The starting design is a 93-residue minibinder, built from beta strands and a helix, and the model cannot place it on its target with any confidence. That target is a UTRA domain-containing protein from an unclassified Vibrio, and the sequence shown may be just one domain of it.

Target sequence: DLVNEGRLQRRPRLGTFVCEPTEKAESPLLDIRNIAEEVSNRGKAYRSKVLRQQALKADDTIAIKLGVMLGTQVFYSEIIHYEDSTPIQLELRWVNSQYAPSYLNQDFTQITPNQYLSNNCPLSAIEHTVEAIVPDSRIKLDLKMQANEPCLLLNRRTWSQDKLVSTALLYHPGNKYKLSS

Starting binder: GDDLGWKLPLEIRIYREDDGDDDIRILKVLVNVRYRNKNGDEVTRRFIMILRINKNGKLEIEYVEFFDDDVDDDEVEKILKFVLKIIKLILRS

Folding the sequences together gives this model.
Amino acid sequence: DLVNEGRLQRRPRLGTFVCEPTEKAESPLLDIRNIAEEVSNRGKAYRSKVLRQQALKADDTIAIKLGVMLGTQVFYSEIIHYEDSTPIQLELRWVNSQYAPSYLNQDFTQITPNQYLSNNCPLSAIEHTVEAIVPDSRIKLDLKMQANEPCLLLNRRTWSQDKLVSTALLYHPGNKYKLSS
Amino acid sequence: GDDLGWKLPLEIRIYREDDGDDDIRILKVLVNVRYRNKNGDEVTRRFIMILRINKNGKLEIEYVEFFDDDVDDDEVEKILKFVLKIIKLILRS
């Protein structure tokens, strides 16, 4: 089948890679604790700073991104993630309050929003747009970025069981997340 | 070099395909990537990958199919290398 029917034909001559047989699988890779474990694997201490955690009314942009009506109450969090004293990600996240009613009651210095959502809204799909942007002064300050350092932005939407649960803007200092080996 | 002059934004959709089989985790990934090729032409490629998560938690490519027939092996290798780096960032974020 071709693209227009939403089906995919297997075509061996297009560089198909054969996975080796695997024994019983271990823990899932989609656990957000990977960011904290990754930091620890580099011998650094992970921590977070919660800048905001509150209810908001969805504006036009958020209403479209979350598939809710304009003015619907959503939950919002704003968090800087650190390795030691170095900020590595600024997370702006809007959450559909219907699917995560306890979101504002969480201590996001002890658990990340993604960990909470993964535990309470099992992931079924993620959509990303990846952009390089020129950060504004607020982002530069929060992430301690150098002058003229570009920012890598992940625009993420997350579904659980066909329900659109969250939309997030994940800002990264470009110099720390170079996409070369 | 190894880079094809990648253009942003990059669009990636990831779906879980392992319908409750806890022994194996399988991801279906749809990618729309843009870049400038060796001839200086701006091209868009769409492809699908099936990724298996092995017992050590590493991503292994089980299947790749490009919707375009004219992607040579060198381009495929560079595209997959680039996209896998992005997917790893996505999954750890």

Every structure and outcome here is a model's prediction, untested by experiment. Each step makes one or more swaps in the template, meaning the best binder so far.

We begin with Ile12 to Leu in the first strand, Asp18 to Pro in a loop and Leu89 to Phe in the helix. None of the old residues has a contact we can trust. Edited this way, the binder is predicted to bind about as strongly as before. It still finds no definite position on the target, and the template stays unchanged.

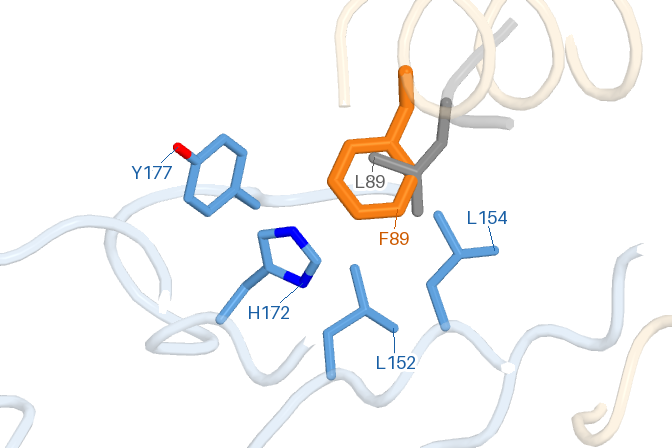
Leu89 to Phe, with the old side chain in gray, the new one in orange and target Leu152, Leu154, His172 and Tyr177 in blue. The close-ups each come from a single predicted structure, whose polar contacts are dashed; only those that persist from model to model count as bonds in the text.

Step 2, again from the unplaced start, swaps Leu10 to Val in the first strand, Gly20 to Pro in a loop and Asn54 to Asp in the third strand. The predicted effect is better binding, and this becomes the template. The binder now docks, with Val10 making a backbone hydrogen bond to target Val130, while Pro20 and Asp54 make no lasting contact. Beta-branched valine favors an extended backbone and may help the strands pair, though the swaps are not tested separately.

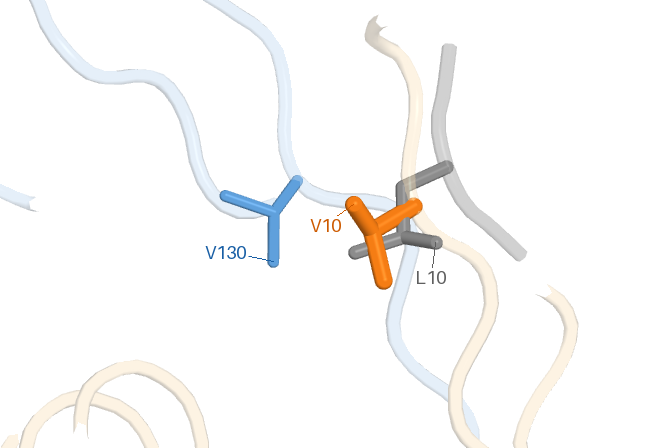
Binder Leu10 to Val, beside target Val130.

Step 3 changes only Glu11 to His, at a first-strand position that grazes target His128 and Thr129. After this swap, the binder is expected to gain affinity, so His11 is kept. It lies against Thr129 and hydrogen-bonds to it, and the binder shifts so that its Ser93 bonds to target Arg156. The ring probably suits threonine because it offers both a polar partner and a surface to pack against.

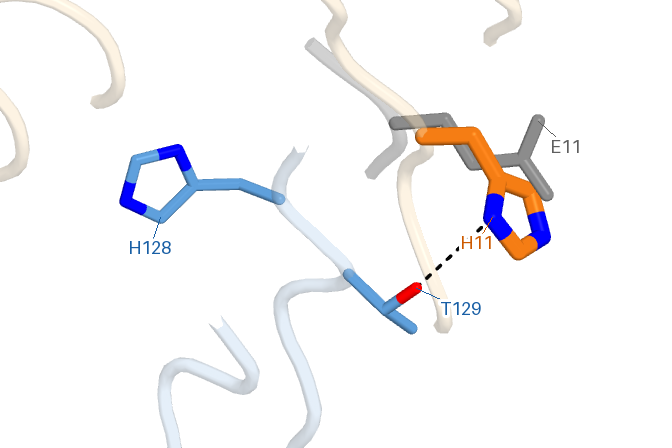
Binder Glu11 to His, with target His128 and Thr129.

Step 4 swaps Ile14 to Thr, Leu89 to Phe and Ile90 to Ala. In the strand, Ile14 pairs with and rests on target Ile126. In the helix, Leu89 touches target Leu152, Leu154 and Tyr177, while Ile90 touches His128 and makes a backbone bond to Arg156. With these swaps, the computed verdict is improvement, and all are carried forward.

Phe89 keeps leucine's partners and adds target Val130, His172 and Leu179. Ala90 adds target Leu154, and Thr14 retains only the backbone pairing. As the binder shifts, its Leu91 bonds to the backbone of target Arg33, and its Ser93 trades target Arg156 for Gln89. The aromatic ring plausibly fills this largely hydrophobic patch better. It brings no gain in step 1, so it may need an already docked binder or its companion swaps.

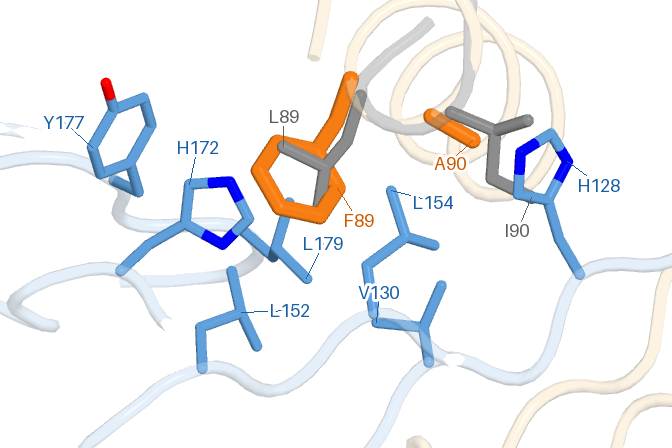
Binder Leu89 to Phe and Ile90 to Ala, among target His128, Val130, Leu152, Leu154, His172, Tyr177 and Leu179.

Step 5 combines Ile12 to Leu, Arg16 to Pro and Asp18 to Pro. Ile12 and Arg16 pair with the backbones of target His128 and Ser124, and Asp18 has no regular partner. This variant is predicted to bind more tightly and becomes the template.

Leu12 adds packing against His128, while Pro16 gives up the backbone bond and rests on target Leu123. Pro18 stays free. The binder moves, bringing its Arg13, Leu59 and Val76 onto target Trp159, Leu30 and Phe17 respectively, though its Leu91 loses the Arg33 bond. Arg13 also escapes the like charge of target Arg157. Broader packing and less repulsion may together explain the gain.

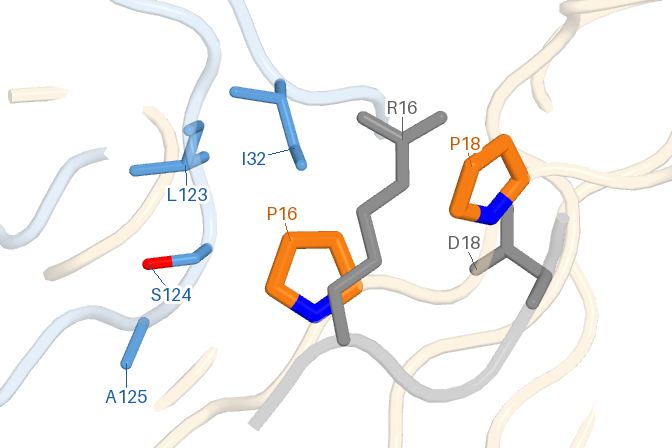
Binder Arg16 to Pro and Asp18 to Pro, with target Ile32, Leu123, Ser124 and Ala125.

Step 6 tries Thr14 to Trp, Tyr63 to Val and Lys88 to Ser. Thr14 pairs with target Ile126, Tyr63 in the fourth strand has no stable contact, and Lys88 in the helix leans on target Leu30. In the model, the variant engages the target far less strongly, and it is set aside. Trp14 adds packing on target Ile126 and His128 and a hydrogen bond to the latter, but Ser88 loses Leu30 and Val63 only brushes Val18 and Cys19. Perhaps the bulky ring displaces the binder, or losing Tyr63 unsettles its fold.

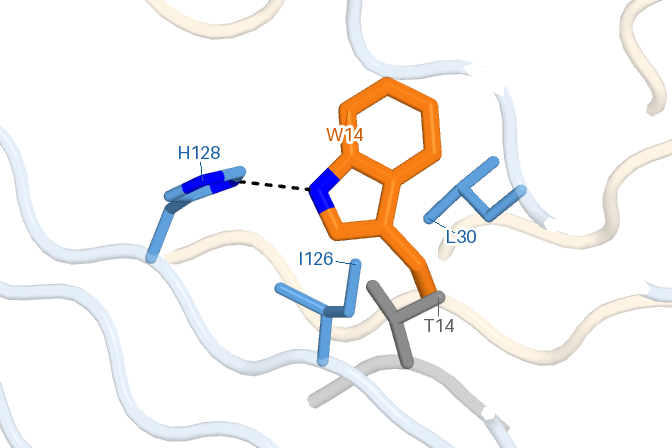
Binder Thr14 to Trp, with target Leu30, Ile126 and His128.

Step 7 alters the helix with Val76 to Lys, Ala90 to Val and Arg92 to Ser. Val76 touches target Phe17, Ala90 sits against His128 and Leu154, and Arg92 touches Leu30 and forms a salt bridge with Glu38. So edited, the binder is expected to bind less strongly, and the template stands. Val90 keeps alanine's contacts, Lys76 leaves the target, and Ser92 keeps only packing on Glu38. The cost could come from a charge at hydrophobic position 76 or from crowding at 90.

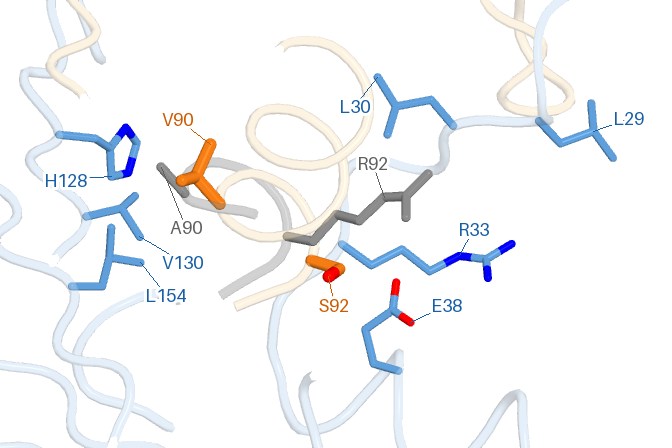
Binder Arg92 to Ser and Ala90 to Val, with target Leu30, Arg33, Glu38, His128 and Leu154.

Step 8 swaps Arg92 to Ala alone, removing the side chain that bridges to target Glu38. The modelled effect on binding is negligible, and the template keeps arginine. Ala92 still touches Glu38, while binder Leu59 slips off target Leu30. The salt bridge seems to contribute little, as is common where water competes for the charges.

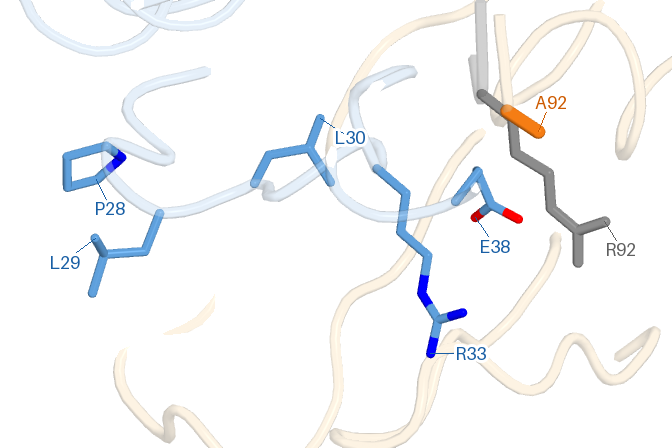
Binder Arg92 to Ala, near target Pro28, Leu29, Leu30, Arg33 and Glu38.

Step 9 makes Val10 to Asn, Tyr63 to Ile and Lys85 to Tyr. Val10 pairs with target Val130, Tyr63 has no firm partner, and Lys85 in the helix skims target Leu179, Ser180 and Ser181. After these swaps, predicted affinity falls sharply, and none is kept. The binder can no longer be placed reliably, so there are no new contacts to read. Asparagine is a poor strand former and may weaken the pairing, but either other swap could contribute.

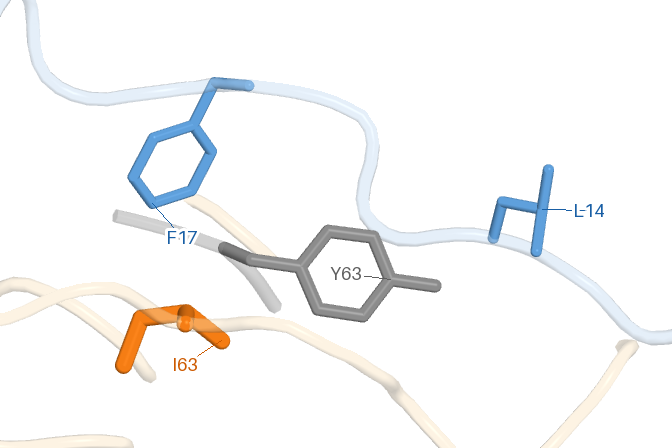
Binder Tyr63 to Ile near target Leu14 and Phe17, with the variant laid onto the earlier design's pose.

Step 10 introduces Ile24 to Trp, Glu62 to Met and Val71 to Leu. Ile24 and Val71 lie in loops without persistent contacts, and Glu62 in the fourth strand grazes target Val18 and Pro21. The computed verdict is severe impairment, so the template holds. In a shifted pose, Trp24 finds no partner, Met62 brushes target Cys19 and Leu71 makes a backbone bond to target Arg10. These contacts do not explain the loss.

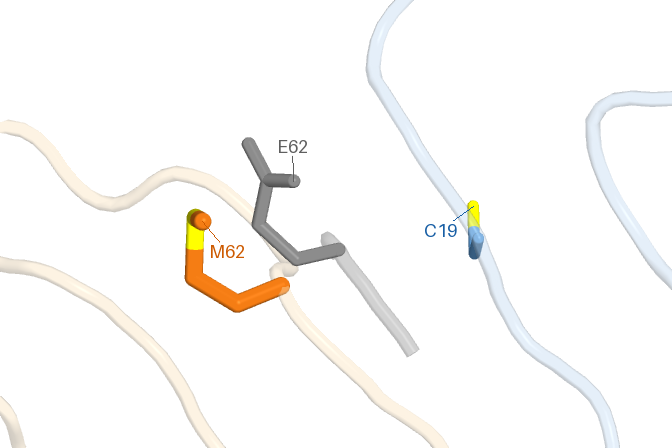
Binder Glu62 to Met beside target Cys19, with the old binder laid onto the new pose.

Step 11 swaps Leu59 to Ala and Glu60 to Asp in the fourth strand, and Leu91 to Asn in the helix. The leucines rest on target Leu30 and Ile32 respectively, and Glu60 just reaches Lys24. This variant is predicted to bind far less tightly and is dropped. Ala59 and Asp60 lose touch, Asn91 only grazes target Arg156, and binder Pro16 leaves target Leu123. Since the Leu59 contact disappears harmlessly in step 8, suspicion falls on the polar residue at 91 or on damage to the binder's own packing.

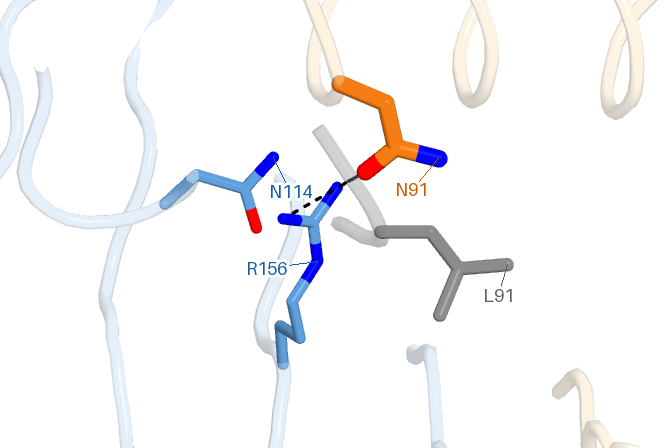
Binder Leu91 to Asn near target Asn114 and Arg156, with the old binder laid onto the new pose.

Step 12 brings Leu8 to Met, Val10 to Phe and Asp69 to Glu. Loop residue Leu8 covers target Glu131 and Ala132, Val10 pairs with Val130, and Asp69 sits in a loop without a partner. The modelled variant engages the target much less strongly and is not kept. Met8 adds Val130, Phe10 keeps the backbone bond and Glu69 stays free, but binder Pro9 comes off target Thr129. Position 10 may prefer a compact, beta-branched residue, which would also fit the poorer designs carrying leucine or asparagine there.

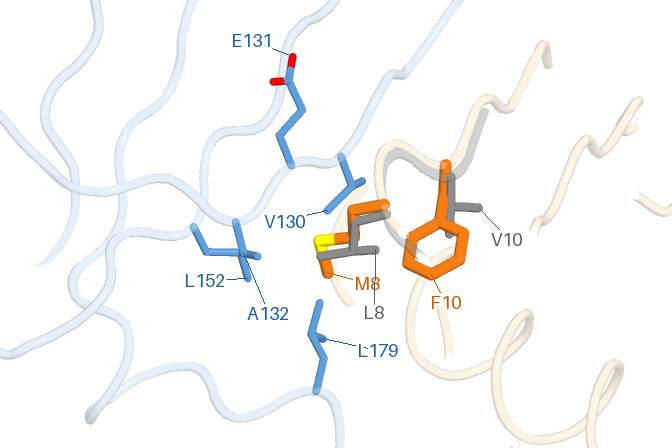
Binder Leu8 to Met and Val10 to Phe, with target Val130, Glu131, Ala132, Leu152 and Leu179.

Step 13 swaps Asp19 to Ser in a loop, Arg25 to Ala in the second strand and Ile86 to Val in the helix. Only Ile86 has steady contacts, with target Val130 and Leu179. Edited this way, the binder is expected to bind more strongly, and it becomes the template.

Val86 keeps those partners, Ser19 brushes target Lys24, and Ala25 brushes Ser27 and Leu29. The binder resettles, its Leu27 replacing Leu59 on target Leu30 and its Phe82 reaching Leu179. Its Val76 leaves target Phe17, and its Arg92 loses the salt bridge. Smaller side chains may allow a snugger fit, though no single swap can take the credit.

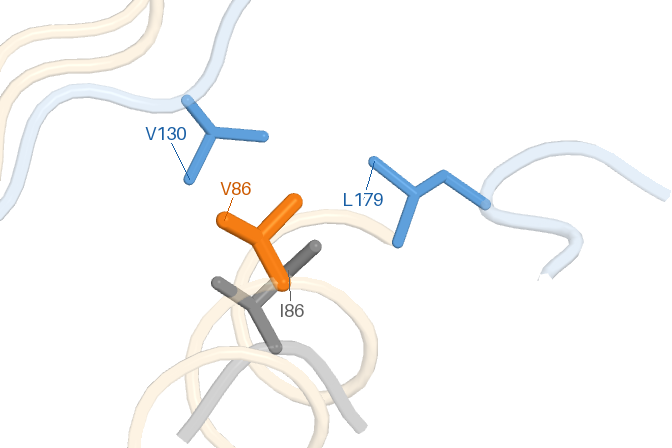
Binder Ile86 to Val, against target Val130 and Leu179.

Step 14 tries Asp22 to Pro, Glu62 to Leu and Lys85 to Ser. All touch the target lightly: loop residue Asp22 at Lys24 and Pro28, Glu62 at Phe17, and Lys85 at Leu179 and Ser181. The swaps leave predicted engagement comparable, and the template is retained. Ser85 packs against Leu179 and bonds to its backbone, while Pro22 and Leu62 remain marginal. These positions probably lie on the rim of the interface.

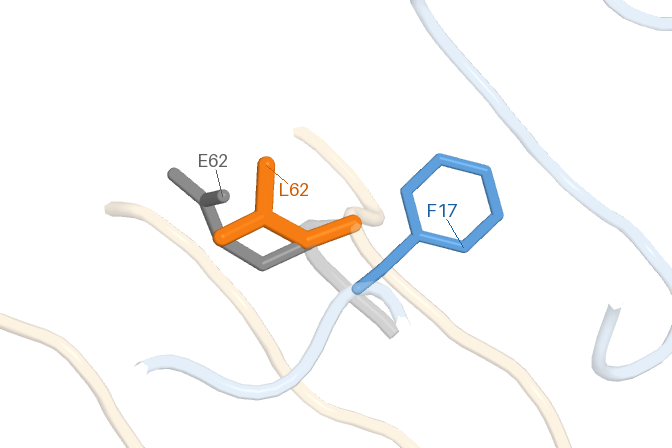
Binder Glu62 to Leu, beside target Phe17.

Step 15 makes Ile53 to Met in the third strand, Asn56 to Lys in a loop and Val64 to Ala in the fourth strand. Ile53 skims target Leu29 and Leu30, Asn56 skims Arg33, and Val64 has no regular partner. Afterward, computed affinity is about level with the template, which stays. Met53 still grazes Leu30, and binder Lys55 and Lys56 gain backbone bonds to Arg33. Such bonds may do little more than replace bonds to water.

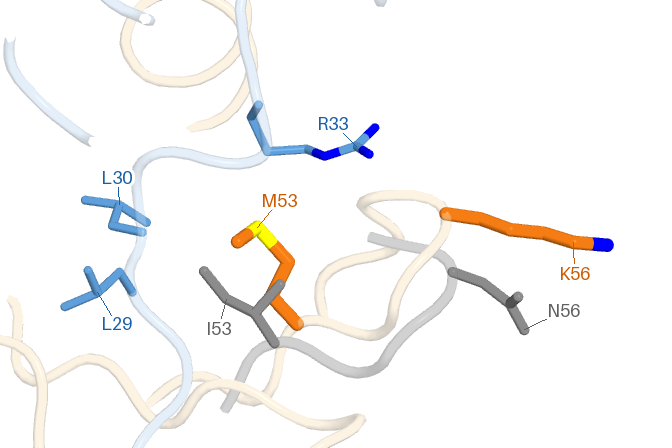
Binder Ile53 to Met and Asn56 to Lys, with target Leu29, Leu30 and Arg33.

Step 16 joins Asp22 to Pro and Glu62 to Leu, both at lightly touching positions, with Arg92 to Ala. Arg92 now rests on target Glu38, close to the like charge of Arg33. The predicted verdict is essentially no change, and the swaps are not adopted. Pro22 meets target Pro28, Leu62 pairs with the backbone of Cys19, Ala92 stays on Glu38, and binder Ile61 reaches target Leu8. Again, extra peripheral contacts appear to be worth little.

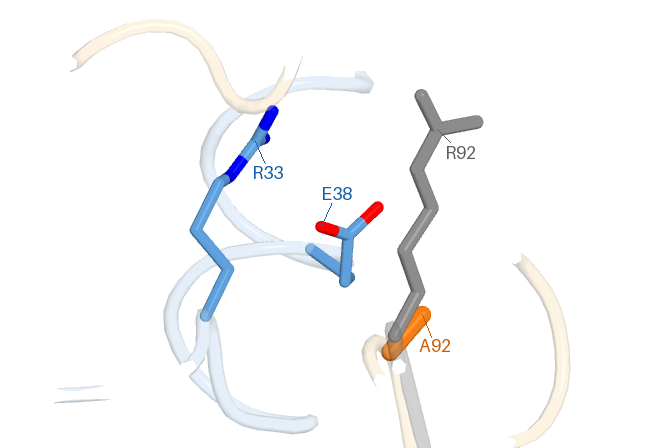
Binder Arg92 to Ala, with target Arg33 and Glu38.

Step 17 swaps Glu77 to Leu, Phe89 to Leu and Arg92 to Pro, all in the helix. Glu77 has no lasting contact, Phe89 fills the hydrophobic patch, and Arg92 touches target Glu38. This variant is predicted to bind far less tightly and is discarded. Leu89 holds only target His172 and Tyr177, and Leu77 brushes Phe17. Pro92 touches target Asn34 and Glu38 and makes backbone bonds to Ile35 and Asn114, but binder Ser93 loses target Gln89. An underfilled patch is a likely cause, and proline may also distort the end of the helix.

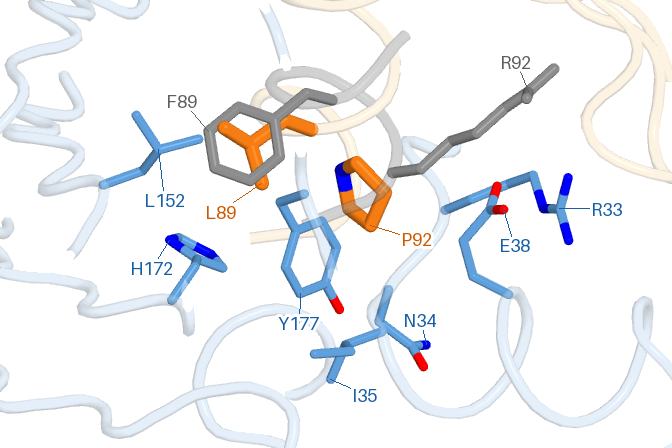
Binder Phe89 to Leu and Arg92 to Pro, with target Asn34, Ile35, Glu38, Leu152, His172 and Tyr177.

The best design overall comes from step 13 and also carries the swaps of steps 2 through 5. Its interface is modelled confidently, and it is predicted to bind far better than the start.

Final binder: GDDLGWKLPVHLRTYPEPSPDDDIAILKVLVNVRYRNKNGDEVTRRFIMILRIDKNGKLEIEYVEFFDDDVDDDEVEKILKFVLKVIKFALRS

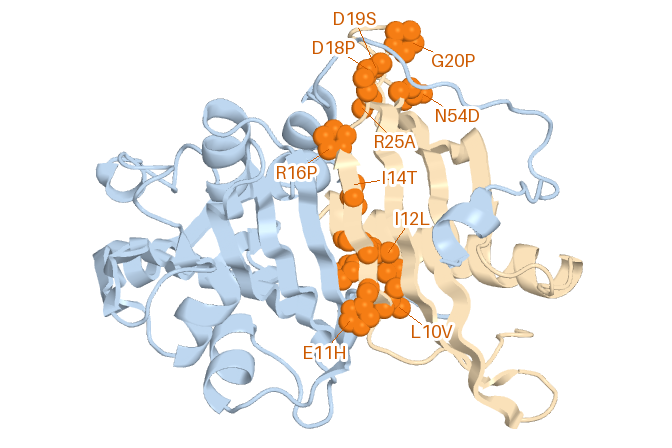
The whole final complex, with the target pale blue, the binder pale orange and side chains that differ from the start as orange spheres.

The predictions favor a binder strand whose positions 10, 12 and 14 pair with the backbones of target Val130, His128 and Ile126. The preferred strand has compact valine at 10, leucine at 12 and threonine at 14, with histidine at 11 against target Thr129 and proline at 16 against Leu123. They also favor a helix that covers the target's hydrophobic patch around Leu152, Leu154 and Leu179, using an aromatic ring at 89 and small nonpolar residues at 86 and 90, while leucine at 91 meets target Leu30. Only the benefit of His11 is shown in isolation.

Binder positions 22, 62 and 92 tolerate some change, and extra contacts there bring no predicted gain. Judging from combined swaps, the predictions disfavor bulky rings at 10 or 14, asparagine at 10 or 91, lysine at 76, proline at 92, and the loss of the aromatic ring at 63 or 89.